# Designing a nanobody against a DUF2019 protein

The target is a DUF2019 domain-containing protein from Bacillota: MNKDMIELIEEFIENAIIHGKATYDGDYKRGNKAGDKLFEICQMMKENIGLAQNMLDILLCNDEPNVKIWACSIALDMGYKVIEVEKMLRKLSEMPEIGILGFDAKMILETMDKL

The starting nanobody, numbered sequentially rather than by an antibody scheme: DVQLVESGGGLVQAGGSLRVSCAASGRTSSIIWMGWFRQAPGKEREFVAAIIVSSDSTYYADSVKGRFTISRDSAKNTVYLQMNSLKPEDTAVYYCAAPDERPIALGGFDQDYNYWGQGTQVTVSS

Backbone model:
């Protein structure tokens, strides 16, 4: 695994965890800052499909709900592992213990065919 | 483009009720969900409630859950926020907002919303 890819995966995970916690806390500034970083990583992934797919193969297996949600959303936008990702989102949307993150998963599922 | 206009704000006594409305016009068929936010004096804008257009699924911030109800009238392209058991801390300008397209994640932060109304003032006296 490329050193640059490892660093991007670590940064993605770190910021997705921060973003998820900020969502629960209603911490607008912290959430937006983490979201901006995640958006930057998403743009890099869109510019390099091979890198993106290698990252997603790891990120989709992460145990943190918000890491999965961000990874699933990106995978859908790229048309990567769509059937598998759809099942992951459905499972997350049905977990009451993750609160607003379950609603995010439901939102993605209900809008996934907008393209 | 989409235009959003809030109405129905006013002065109300603590324990009272008020309904605010958000009327959408323009390319309303592109609206996939709508959210309500509020901003109290000296505070950051915060999420209140959201509704997904296709399913009428709703979500509420913990601070308003059980007291506020979001709903919509698709024939009028209007979303409502019914606010019951109002408290002085609910005093704020209330904004409705809508995204331009499906966001990557989150319905709870204002960076995901592209269209905003001008706001309507709600003042709850003690």

All structures and binding effects described here are computed, and none has been measured.

1. The first variant is Y59->L + L106->E. The nanobody's Y59, in CDR2, rests on target I100 and F103, while its L106, in CDR3, lies against target D104. The pair is predicted to be harmful, and the binding arrangement becomes uncertain. Losing an aromatic ring or placing an acid beside D104 could each be responsible.

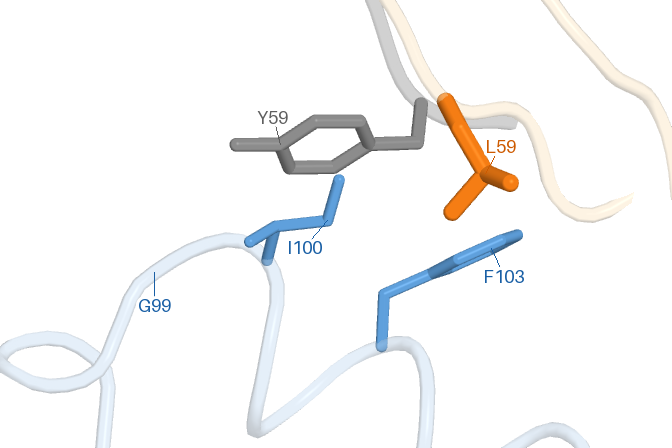
Y59->L laid onto the earlier pose, with the old side chain gray, the new one orange, and target G99, I100 and F103 blue. Only one of the repeated predictions is pictured each time, with dashes for its possible hydrogen bonds; a bond that most other predictions lack is treated as absent in the text.

2. L106->Q alone replaces the leucine beside target D104 with a neutral amide. The calculation disfavors it and gives no reliable placement. Since no charge is added, the loss suggests that this position needs a hydrophobic side chain.

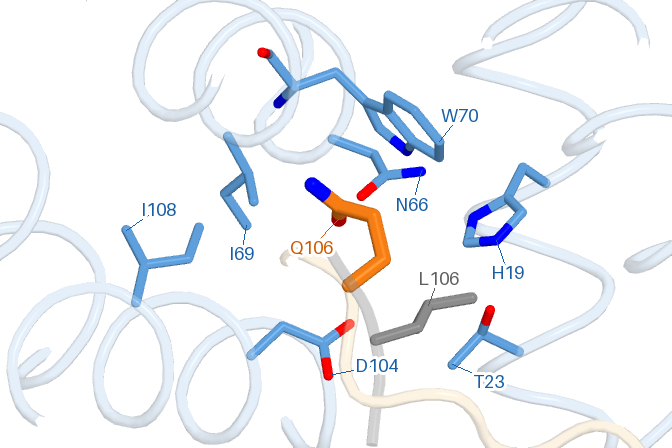
L106->Q with target residues including H19, W70 and D104.

3. In S57->N + R102->D, the CDR2 serine only grazes target F103, K106 and E110. The CDR3 arginine forms a salt bridge with target D77, hydrogen-bonds to S73 and touches T111. This variant is predicted to bind more weakly, with its position unresolved. Turning a salt bridge into two opposing acids is a plausible cause, though N57 may contribute.

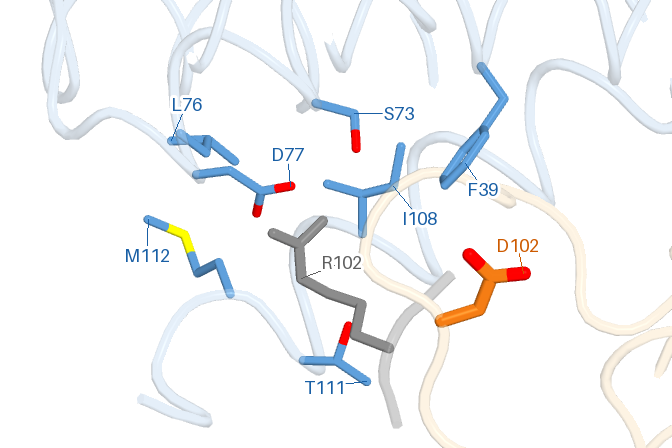
R102->D laid onto the earlier pose, near target S73, D77 and T111.

4. I52->K changes a CDR2 residue nestled against target F103, M107 and E110. It is predicted to be harmful, and no dependable pose emerges. Lysine could in principle pair with E110, but it probably fits the greasy surface of F103 and M107 less well than isoleucine.

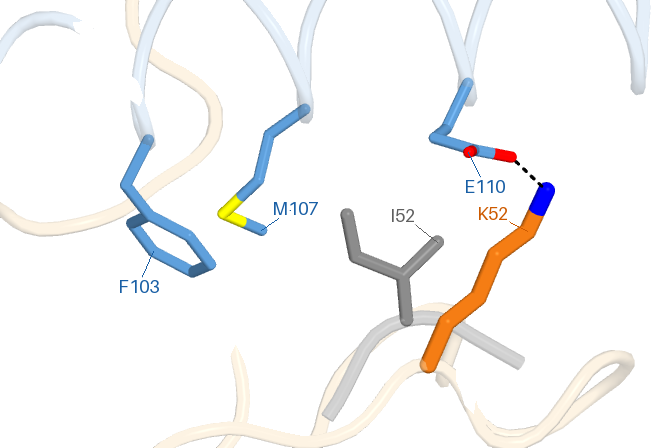
I52->K beside target F103, M107 and E110.

5. G107->A adds a methyl group to a CDR3 glycine that just brushes target D104. The calculation favors it, making this the running best. A107 packs against target F103 and M107, and its backbone hydrogen-bonds to D104. Elsewhere, nanobody S29, E46 and A50 gain contacts, while R102 loses its bond to target S73. The methyl likely fills a small gap and may steady the loop.

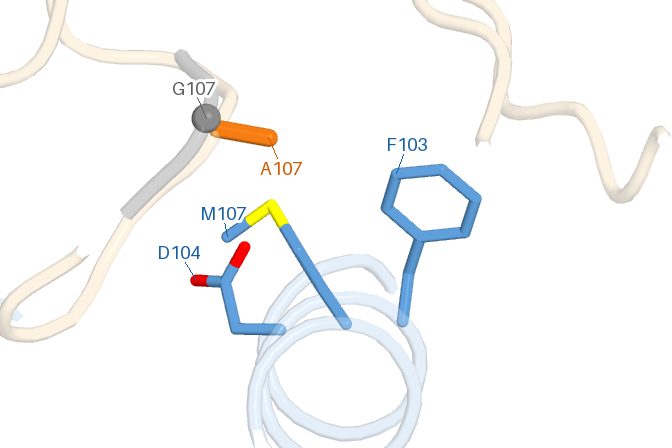
G107->A with target F103, D104 and M107.

6. L106->H + A107->E changes two neighbors. The leucine now contacts target H19, L101 and D104, and the alanine has the contacts just described. Predicted binding is much weaker, with no trustworthy pose. Both replacements bring polarity to a largely hydrophobic patch, and glutamate may also crowd the site and repel D104.

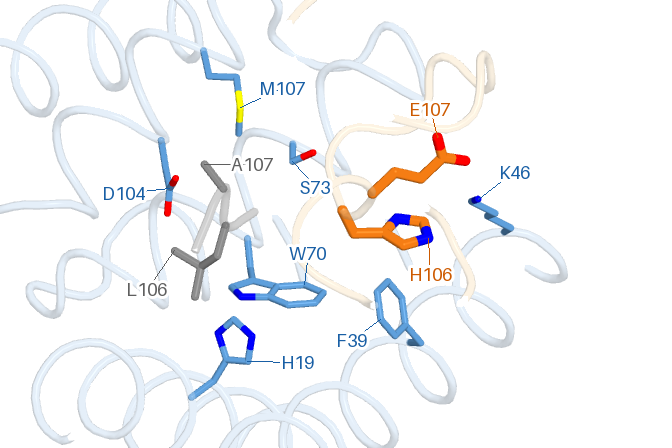
L106->H + A107->E laid onto the earlier pose, with target H19, W70, D104 and M107.

7. Next is S29->A + F109->L. The backbone of S29, in CDR1, hydrogen-bonds to target K114, and F109, in CDR3, covers target H19, A22, T23 and G31. The pair is predicted to be harmless but brings no gain, so it is not kept. A29 has no lasting contact, while L109 retains all but A22, and nanobody D110 gains a hydrogen bond to target N32. Leucine seems an adequate substitute in this combination.

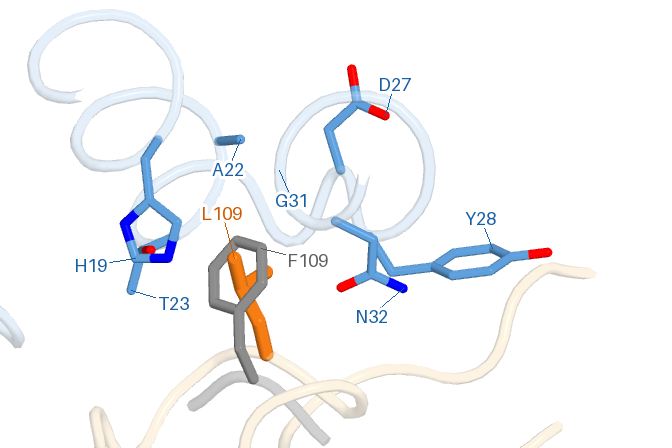
F109->L with target residues including H19, A22, T23 and G31.

8. L106->F + D110->E enlarges two CDR3 residues: the leucine on target H19, L101 and D104, and an aspartate at the fringe of target N32. The variant is predicted to bind more tightly and becomes the running best. F106 keeps H19 and D104 and reaches target I69 and W70, while E110 stays marginal. The ring's new packing is the likelier source of the gain, though both changes arrive together.

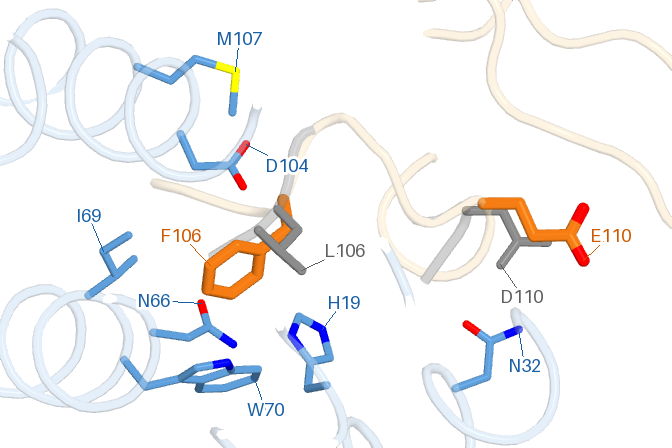
L106->F + D110->E with target H19, N32, I69, W70 and D104.

9. F106->L removes that ring from target H19, I69, W70 and D104 while keeping the nanobody's E110. The calculation disfavors the reversal. Leucine touches the same residues except I69. This isolates a preference for phenylalanine, probably because it fills the pocket more completely.

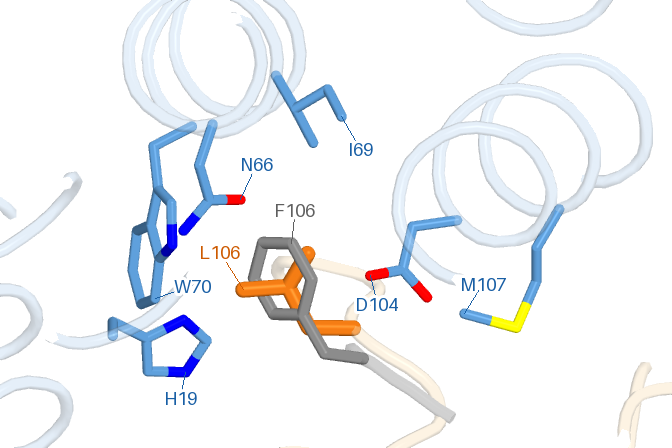
F106->L with target H19, I69, W70 and D104.

10. I52->E + I104->W replaces one isoleucine set against target F103, K106, M107 and E110, and another, in CDR3, that lightly touches target S73. The pair is predicted to be very harmful. W104 packs against target F39 and W70, but E52 keeps only its packing with M107 and sits near the like-charged E110. Nanobody S55 also loses its hydrogen bond to that glutamate. Repulsion and lost packing are likely culprits, leaving the tryptophan's own effect unknown.

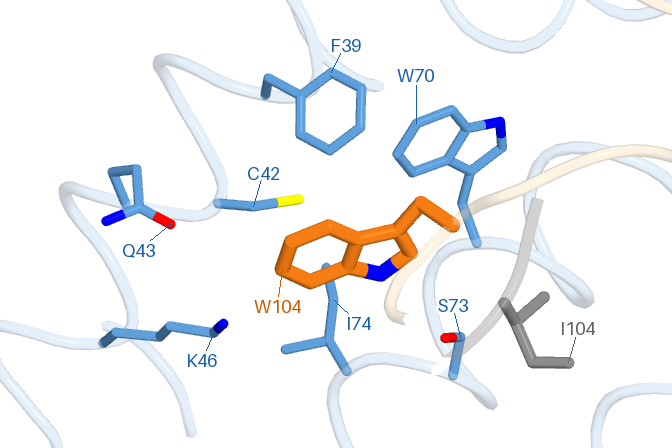
I104->W near target F39, W70 and S73, with the old binder laid onto the new pose.

11. I52->F puts an aromatic ring in place of the isoleucine on target F103, K106, M107 and E110. The calculation strongly disfavors it and cannot place the nanobody with confidence. Hydrophobicity alone is apparently not enough here, and the ring may be too bulky.

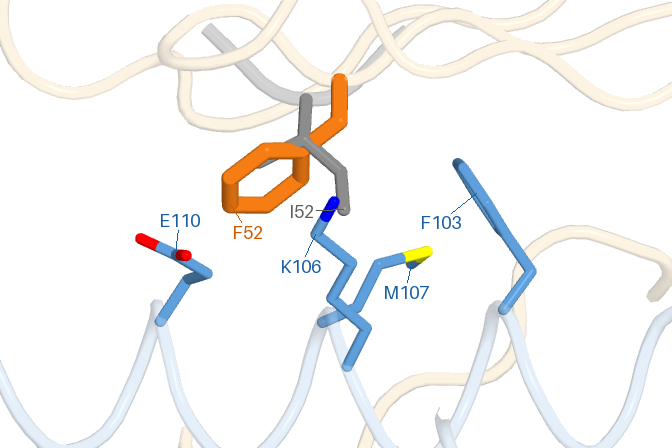
I52->F with target F103, K106, M107 and E110.

12. In S57->Q + Q111->Y, the serine skims target F103, K106 and E110, and the CDR3 glutamine leans on target N32. Weaker binding is predicted. Q57 packs against K106 and hydrogen-bonds to it, and Y111 keeps the N32 contact. However, nanobody S55 loses its bond to target E110, which may outweigh the new interactions.

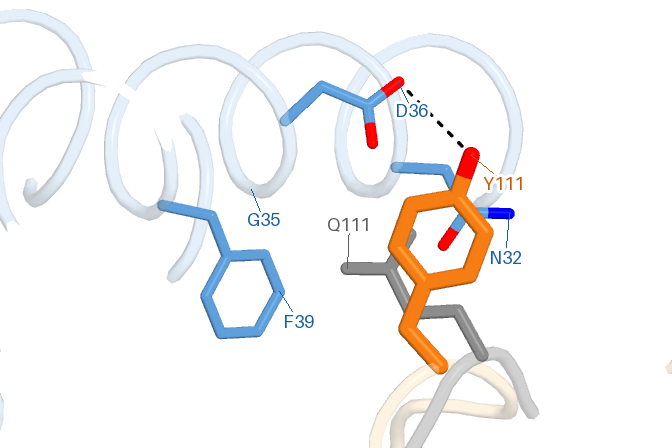
Q111->Y with target N32, G35, D36 and F39.

13. I52->F + F109->L combines two earlier changes. I52 sits on target F103, K106, M107 and E110, while F109 spans target H19, A22, T23, Y28 and G31. The variant is predicted to bind far more weakly, and its pose is uncertain. I52->F does similar damage alone, so this says little about L109.

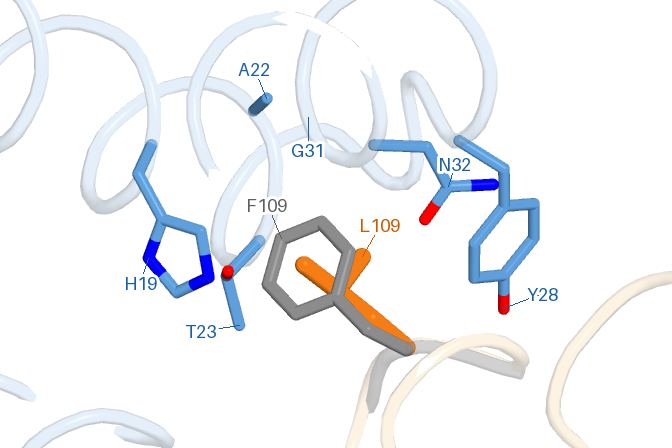
F109->L with target residues including H19, T23, Y28 and G31.

14. P103->F + A107->S changes a CDR3 proline in faint contact with target D77, along with the alanine on target F103, M107 and D104. The calculation heavily disfavors the pair. The new phenylalanine packs against target S73 and D77, while S107 adds a hydrogen bond to D104 but loses M107. That lost packing could matter, as could removing proline's restraint on the loop.

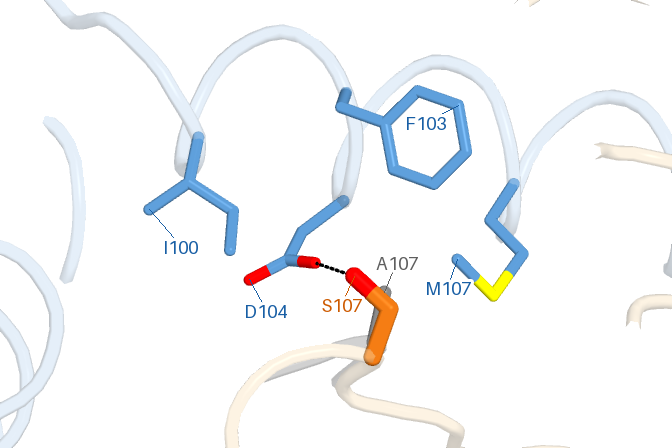
A107->S with target I100, F103, D104 and M107.

15. E101->L replaces a CDR3 glutamate that has no persistent contact with the target. It is predicted to be very helpful and becomes the running best. The leucine packs against L115, the last residue of the target chain, and nanobody P103 gains contact with target M112. An idle charge appears to give way to useful hydrophobic packing.

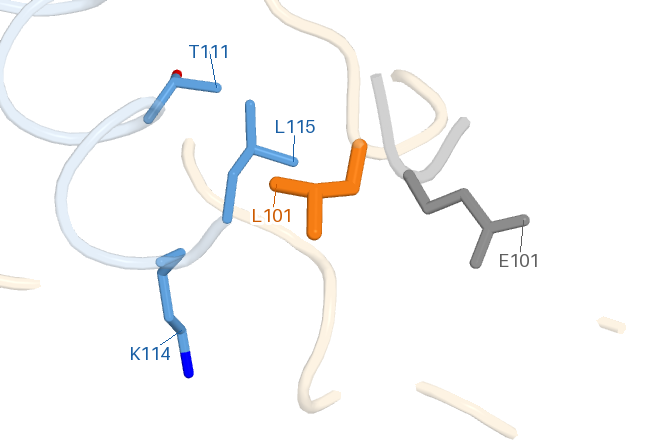
E101->L with target T111, K114 and L115.

16. S55->N alters the CDR2 serine that hydrogen-bonds to target E110. Predicted binding weakens sharply. Asparagine makes only glancing contact with E110, and new contacts by nanobody E44 and L101 do not compensate. The short hydroxyl probably has the reach and angle this bond requires.

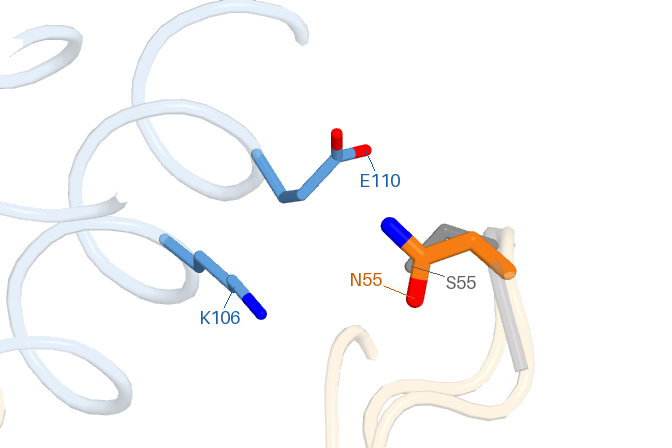
S55->N with target K106 and E110.

17. In V53->L + R102->K, the CDR2 valine has no regular target contact, and the arginine now only brushes target T111 and L115. The pair is predicted to be helpful and becomes the running best. L53 still makes no stable contact, and K102 just grazes T111. The contacts do not explain the gain, and neither change can be credited alone.

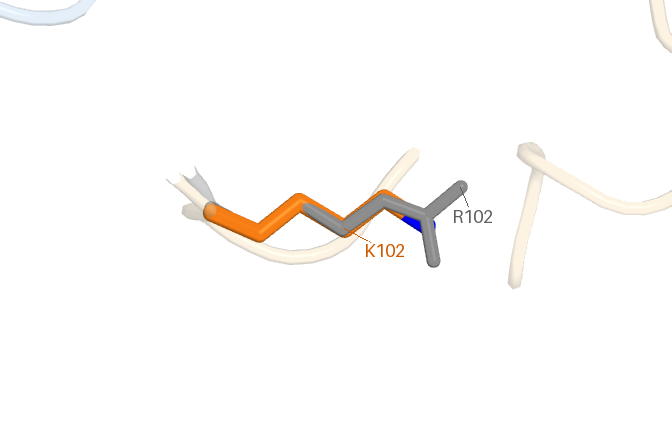
R102->K, with no target residue close enough to be drawn.

18. I52->L + Y59->I changes the isoleucine on target F103, K106, M107 and E110, and the tyrosine that covers target G99, I100 and F103 and hydrogen-bonds to the I100 backbone. The calculation disfavors this variant. I59 keeps the packing but lacks the hydroxyl for that bond. L52 loses contact with E110, as does nanobody S55. Even similar side chains seem to unsettle CDR2, although the two effects cannot be separated.

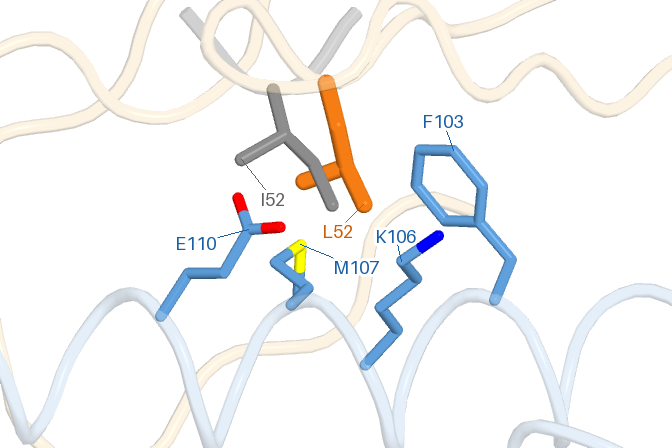
I52->L with target F103, K106, M107 and E110.

The best design overall is variant 17, which carries V53->L + E101->L + R102->K + L106->F + G107->A + D110->E. It is predicted to bind much more tightly than the start, and its modelled interface is confident: DVQLVESGGGLVQAGGSLRVSCAASGRTSSIIWMGWFRQAPGKEREFVAAIILSSDSTYYADSVKGRFTISRDSAKNTVYLQMNSLKPEDTAVYYCAAPDLKPIAFAGFEQDYNYWGQGTQVTVSS

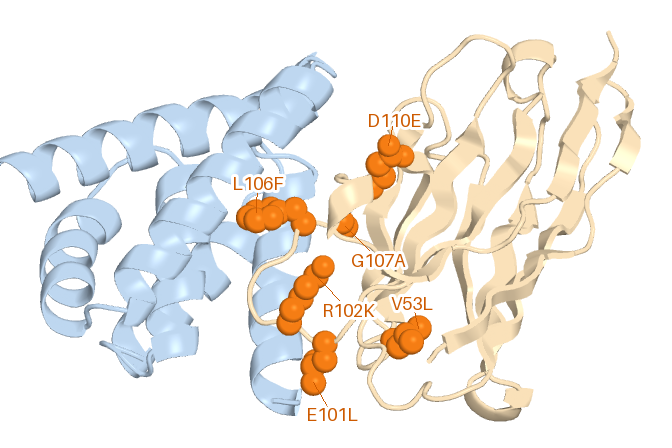
The final complex, with the target pale blue, the nanobody pale orange, and side chains that differ from the start as orange spheres.

The predictions favor close hydrophobic packing by CDR3 against this mostly helical site. They call for phenylalanine at nanobody position 106, against target H19, I69 and W70, and a small alanine at 107, against target F103 and M107. Leucine at 101, reaching target L115, gives the largest single gain. Nanobody P103, I104 and F109 extend the packing, though none was tested alone.

In CDR2, the calculations favor keeping I52 on target F103 and M107, S55 bonded to target E110, and probably Y59 over target I100. Every variant that changes position 52 fares worse, as does every one recorded as losing the S55 bond. The predictions argue against charge or extra bulk at 52, a longer side chain at 55 and polar residues at 106. Less certainly, they also discourage polar residues at 107 and acids facing target D77, D104 or E110.